# Nanobody edits against a Frankia plasmid stabilization protein

Target, the plasmid stabilization protein from Frankia: MSDLYDVQWSRSARRAIAEELPESVASAVLKLATGPLREEPRRVGKPLHEPFDGLWSARRATYRVIYSIDDDKRLVMIEMVKRRRHSYRP

Starting nanobody, numbered sequentially: QVQLVETGGGLVQAGGSLRLSCATSGFTLRNYISGWYRQAPGKERELVASIFNKSITVYADSVKGRFTISRDNAKNTISLEMNSLKPDDTAVYYCNIYRINRNGGDNWGQGTQVTVSS

Predicted structure:
Amino acid sequence: MSDLYDVQWSRSARRAIAEELPESVASAVLKLATGPLREEPRRVGKPLHEPFDGLWSARRATYRVIYSIDDDKRLVMIEMVKRRRHSYRP
Amino acid sequence: QVQLVETGGGLVQAGGSLRLSCATSGFTLRNYISGWYRQAPGKERELVASIFNKSITVYADSVKGRFTISRDNAKNTISLEMNSLKPDDTAVYYCNIYRINRNGGDNWGQGTQVTVSS
């Protein structure tokens, strides 16, 4: 039986997908959040190091999602979603 | 409290079509992400399609172009139109709604079986 994680969104993350992000970026974030993040949250991103222990980052071409994982509650909390504007990074 | 009831499953020949419907009861909330997930025997539950607002839709790559999710706010229903069905689409299909806020939680239907025979 599948053990999908519940996903919750901070106030900042909610505002981003509902109001701030371009529709195409919001759709890409939603695809991550409703599928892979619920299925295998540790595979979609990488853990952050001190001082951000306990947080994870999923980076994609157009966005970055910062989230935490609570295995006891089977919960992923999306703390921040940012549009990426660094497609020209050297 | 939201209640979800799925209908429309059944047995269908490959290449056929089905329309799943999920009746939601209680209230209409604009802060819900609505979707369909499926689980085949021995596999994990996977996203099929989701919808937020009128214009933000997401499909699994395996169903893109064949399935269409829609939402009828007046009837409080979420539908999944499934065309060109394949044996690999055989699964229990679950309606799912969750709030996009810190106090939100998952609401799942009981599931409806879709079986596609070759």

Every structure and effect on binding here comes from computation, not experiment.

## The binder's CDR2 and CDR3

Is Ser50→Asp + Phe52→Leu + Tyr59→Ala deleterious to binding?

Prediction: Yes, deleterious. Neither this CDR2 variant nor the starting binder docks reliably, so the comparison is uncertain and contacts cannot explain it.

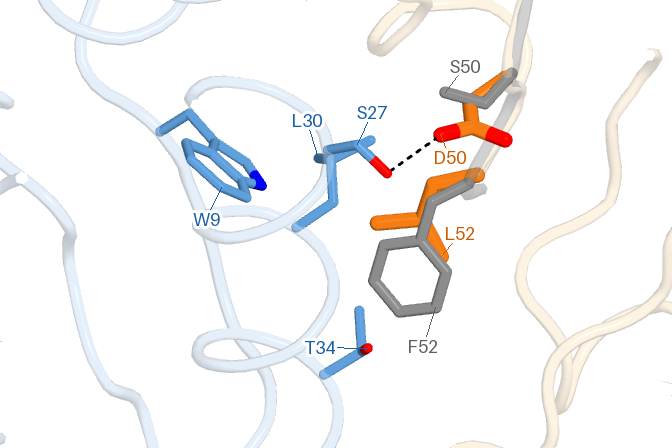
Overlay of Phe52→Leu + Ser50→Asp with target Trp9, Leu30 and Thr34 (old side chains gray, new orange, target blue). In every panel, a dashed line is a polar contact in that particular model; only those that persist from model to model count as bonds in the text.

Suppose Val58→Ile + Ile100→Val + Asn101→Val were present. Would this be a poorer binder?

Prediction: Yes, a poorer one. CDR2 gains a little bulk and CDR3 loses a polar group, but no dependable pose emerges to interpret.

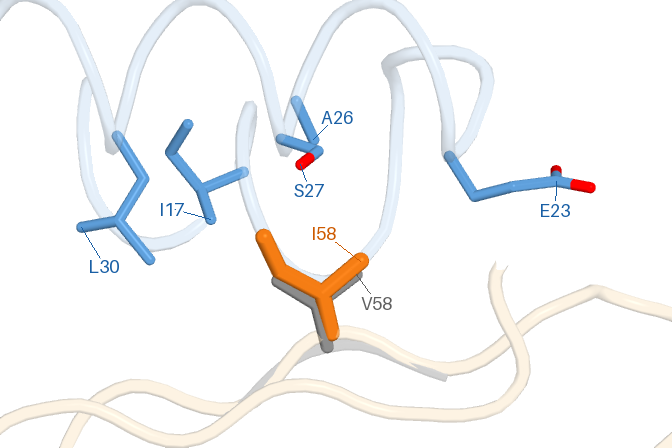
Overlay of Val58→Ile with target Ala26, Ser27 and Leu30.

Does Val58→Leu + Arg102→Lys + Gly104→Asn strengthen binding?

Prediction: No, binding gets weaker. Position 58 again grows and CDR3 keeps its charge, while the binder's placement remains unresolved.

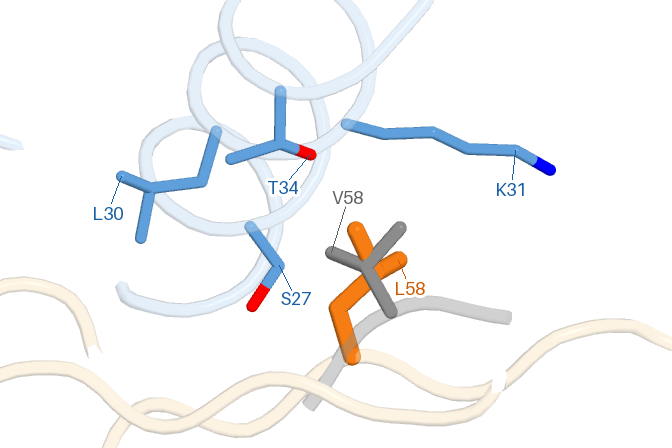
Val58→Leu with target Leu30 and Lys31.

Is Tyr59→Trp + Ile100→Phe + Asp106→Gln harmful to binding?

Prediction: Yes, harmful. Larger aromatics and one less acid yield no trustworthy pose, leaving the cause unknown. The starting binder remains the parent sequence.

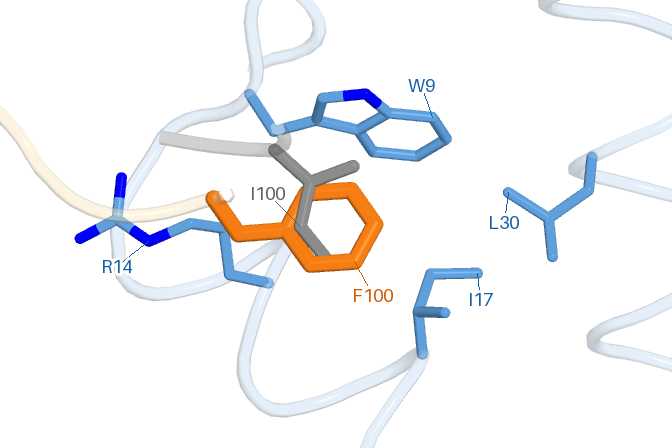
Ile100→Phe with target Trp9 and Arg14.

Suppose Ser55→Asn + Val58→Ala + Arg102→Ser were present. Would the binder be poorer?

Prediction: No, a far better one, and it becomes the parent sequence. A defined pose appears. In CDR2, Asn55 hydrogen-bonds to target Glu23, and Ala58 rests against the target's helical Leu30 and Lys31. In CDR3, Ser102 grazes target Gln8. Smaller side chains may let the loops settle, though no edit can be credited alone.

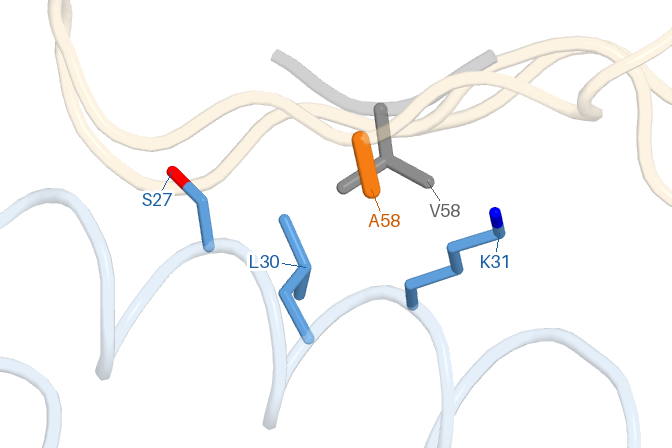
Val58→Ala with target Ser27, Leu30 and Lys31.

## Around the target's Trp9 and Leu30

Does Tyr98→Arg + Asn101→Thr + Gly105→Lys strengthen binding?

Prediction: No, binding gets much weaker, and the pose becomes unreliable. In the parent sequence, Tyr98 lies against target Val7, Asn101 meets Arg14, and Gly105 skims Asp6. Any of these CDR3 edits could be responsible.

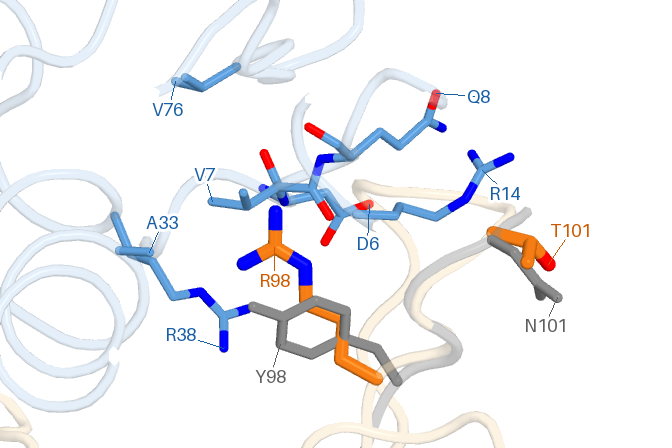
Overlay of Tyr98→Arg + Asn101→Thr with target Asp6, Val7 and Arg14.

Is Ile33→Asp + Phe52→Asp + Thr57→Tyr deleterious to binding?

Prediction: Yes, severely, with no reliable docking. The binder's Ile33, in CDR1, normally covers target Trp9 and Leu30, while Phe52 covers Ile17, Ala18 and Leu30. Thr57 makes a backbone hydrogen bond to target Ser27. Burying acids against this hydrophobic patch is probably costly, since they must shed water without finding a countercharge.

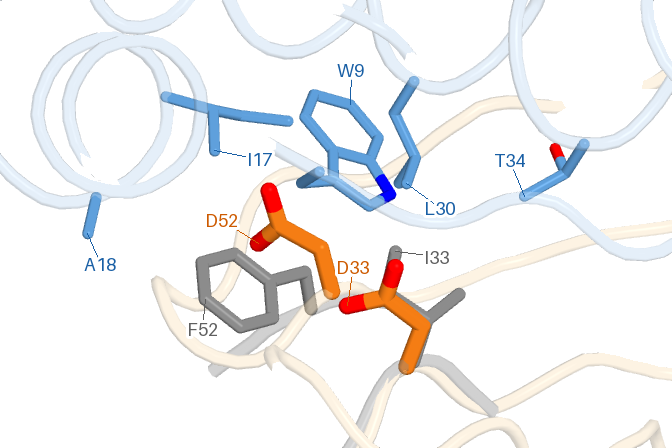
Overlay of Ile33→Asp + Phe52→Asp with target Trp9, Ile17 and Leu30.

Suppose Ile56→Met + Asn96→Tyr + Ile100→Leu were present. Would binding suffer?

Prediction: Yes, greatly, and the pose is no longer clear. The parent sequence sets Ile56 against target Ala26 and Leu30, and Ile100 against Trp9 and Arg14, while Asn96 hydrogen-bonds to Arg38. Both isoleucine replacements are hydrophobic, so altered shape or tyrosine's bulk may be the problem.

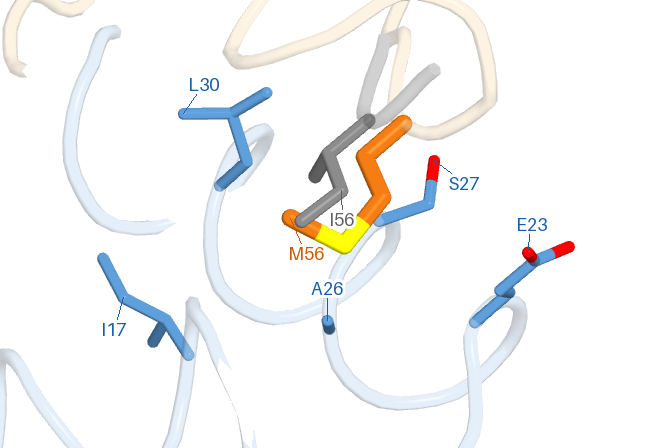
Ile56→Met with target Ala26 and Leu30.

Does Ile33→Ser + Ser102→Asp + Asn103→Phe strengthen binding?

Prediction: No, it weakens sharply, and the binder docks differently. Ser33 and Asp102 make no lasting contact. Phe103 leaves target Gln8, where asparagine sat, for the target's Phe52, Ile66 and Met80. Trimming one hydrophobic anchor while adding another may encourage the move.

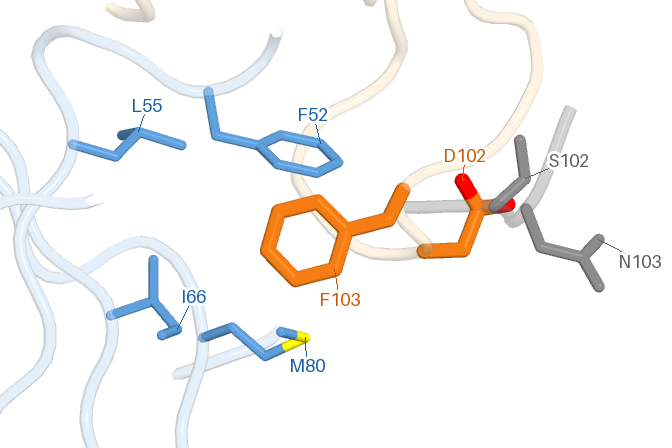
Overlay of Asn103→Phe + Ser102→Asp with target Phe52, Ile66 and Met80.

Is Ile33→Ser + Gly105→Asp + Asp106→Ser deleterious to binding?

Prediction: Yes, strongly. Ser33 hydrogen-bonds to target Trp9 in place of hydrophobic packing, and Asp105 finds no steady partner. Ser106 replaces an unfavorable approach to target Asp6 with a hydrogen bond, but forfeits a salt bridge to Arg38.

Elsewhere, binder Phe52 gains contact with Trp9 and Arg14, and Tyr37 with Arg38, while Ile100 loses Trp9, Asn101 loses Arg14 and Trp108 loses Ser2. The new contacts apparently cannot repay the losses.

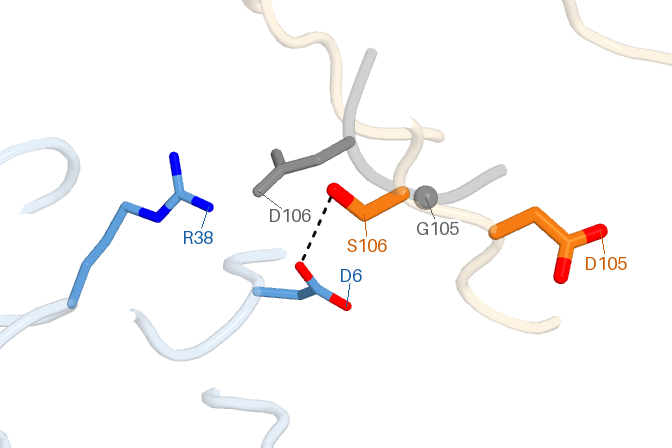
Asp106→Ser + Gly105→Asp with target Asp6 and Arg38.

## The target's Asp6–Trp9 strand and neighboring helices

Suppose Asn53→Lys + Tyr98→Arg + Asn101→Thr were present. Would this be a poorer binder?

Prediction: No, a better one, and it becomes the parent sequence. Lys53 hydrogen-bonds to the backbone of target Ala18, which asparagine only grazed. Arg98 trades tyrosine's packing on target Val7 for a salt bridge to Asp6, a hydrogen bond to Val7's backbone and contact with Gln8. Thr101 touches the target only lightly.

Binder Ser102 now pairs backbone to backbone with Trp9 and rests on Met77. In the framework, Arg45 reaches target Leu4 while Trp108 loses Ser2. The same CDR3 pair fared badly alongside Gly105→Lys, suggesting that Lys105 hurts, Lys53 helps, or both.

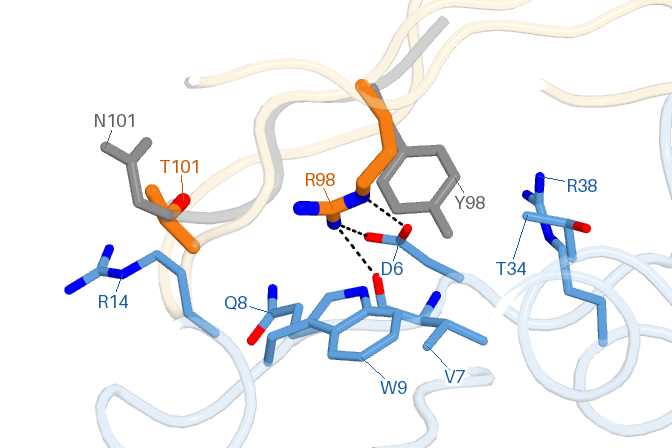
Tyr98→Arg + Asn101→Thr with target Asp6, Val7, Gln8 and Arg14.

Does Ala58→Phe + Asn103→Met + Asp106→Asn strengthen binding?

Prediction: No, binding falls steeply, with no dependable pose. Asn103 hardly touches the target, but phenylalanine may not fit where Ala58 meets target Leu30 and Lys31. Neutralizing Asp106 also removes the charge that pairs with target Arg38.

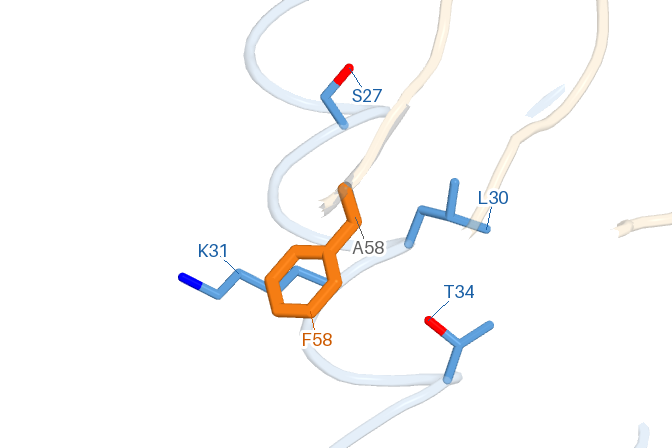
Overlay of Ala58→Phe with target Leu30 and Lys31.

Is Ser50→Ile + Tyr59→Met + Asn103→Leu detrimental to binding?

Prediction: Yes, very, and docking becomes uncertain. Ser50 sits against target Leu30 and Thr34 and hydrogen-bonds to the latter. Isoleucine is bulkier and lacks a hydroxyl, making it a plausible cause, since binder Tyr59 and Asn103 are peripheral.

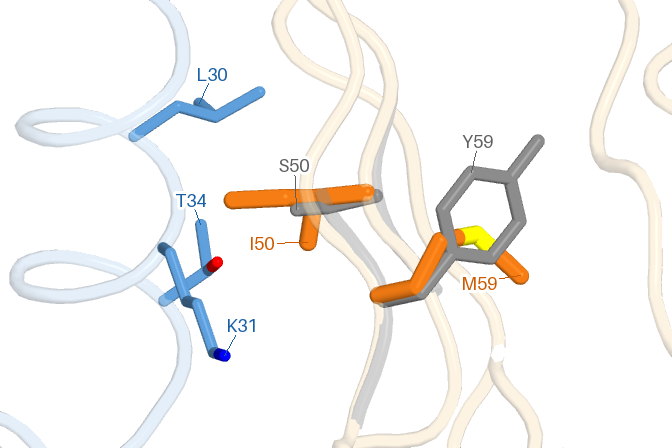
Overlay of Ser50→Ile + Tyr59→Met with target Leu30, Lys31 and Thr34.

Suppose Ile100→Ser + Ser102→Thr + Gly105→Val were present. Would the binder be poorer?

Prediction: Yes, far poorer, without a convincing pose. Serine offers less surface than Ile100 to target Trp9 and Arg14. Branched side chains at binder positions 102 and 105 may also distort the loop that pairs with Trp9's backbone.

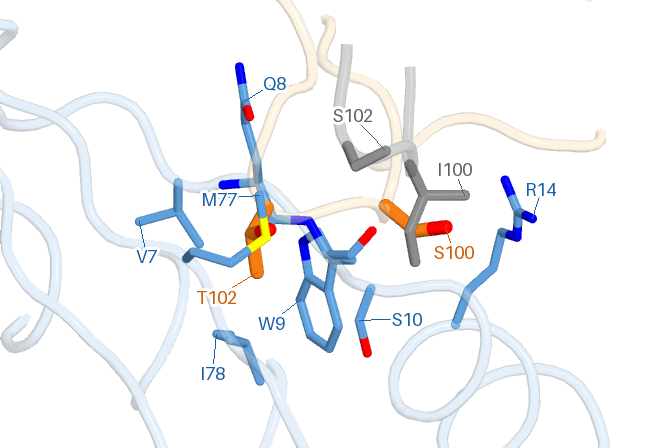
Overlay of Ser102→Thr + Ile100→Ser with target Trp9, Arg14 and Met77.

Does Ile51→Leu + Thr57→Leu + Gly104→Leu strengthen binding?

Prediction: No, binding gets far weaker and the placement is unclear. Ile51 only brushes target Leu30, while Thr57 and Gly104 make backbone hydrogen bonds to target Ser27 and Gln8, respectively. Leucine has the same backbone groups, so crowding or changed loop shape is a likelier explanation.

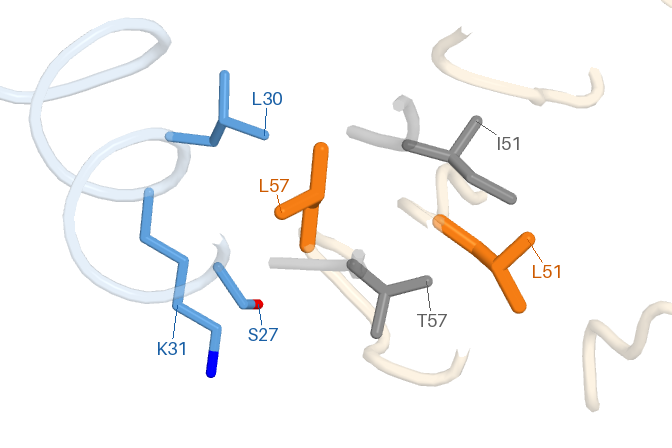
Thr57→Leu + Ile51→Leu with target Ser27 and Leu30.

Is Ile56→Lys + Arg98→Leu + Ser102→Tyr deleterious to binding?

Prediction: Yes, greatly, and no secure pose remains. Lysine puts charge where Ile56 meets target Ala26, Ser27 and Leu30. Leu98 cannot form a salt bridge with target Asp6, and Tyr102 may crowd Met77.

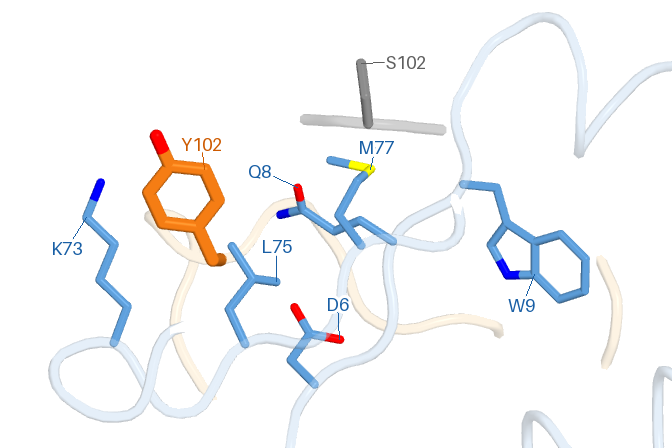
Overlay of Ser102→Tyr with target Gln8, Trp9 and Met77.

## The whole interface

The best design carries Asn53→Lys + Ser55→Asn + Val58→Ala + Tyr98→Arg + Asn101→Thr + Arg102→Ser. It has a well-defined modelled interface and is predicted to bind far better than the start.

Final sequence: QVQLVETGGGLVQAGGSLRLSCATSGFTLRNYISGWYRQAPGKERELVASIFKKNITAYADSVKGRFTISRDNAKNTISLEMNSLKPDDTAVYYCNIRRITSNGGDNWGQGTQVTVSS

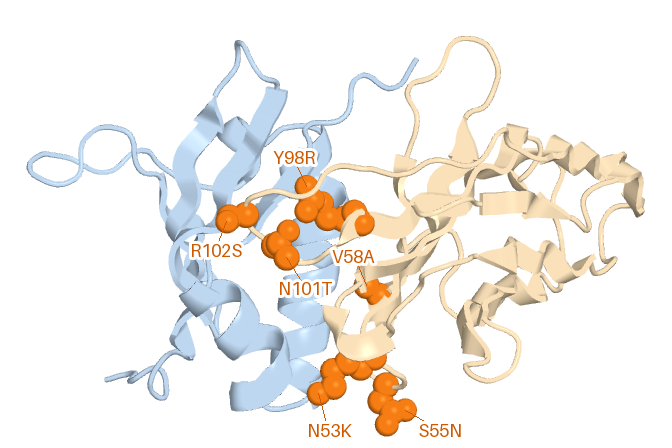
The final complex, with target pale blue, binder pale orange and changed side chains as orange spheres.

What does this target want from a binder?

The predictions favor hydrophobic side chains at binder Ile33, Phe52, Ile56 and Ile100, covering the patch around target Trp9, Ile17 and Leu30. Close approaches suit small residues: Ser50 and Ala58 against the helix, and Ser102 and Gly104 along the strand, with Gly105 beside them.

Polar partners surround this core. Binder Arg98 pairs with target Asp6, Asp106 with Arg38, and Asp61 with Lys31, while Lys53 and Thr57 hydrogen-bond to Ala18 and Ser27. Framework residues Tyr37, Arg45, Leu47 and Trp108 extend the interface toward target Leu4, Thr34 and Arg38.

The predictions disfavor charged or small polar replacements in the hydrophobic core, added bulk at the close approaches, and loss of the salt bridges made by Arg98 and Asp106. Because every step combines edits, these preferences for individual positions remain inferences.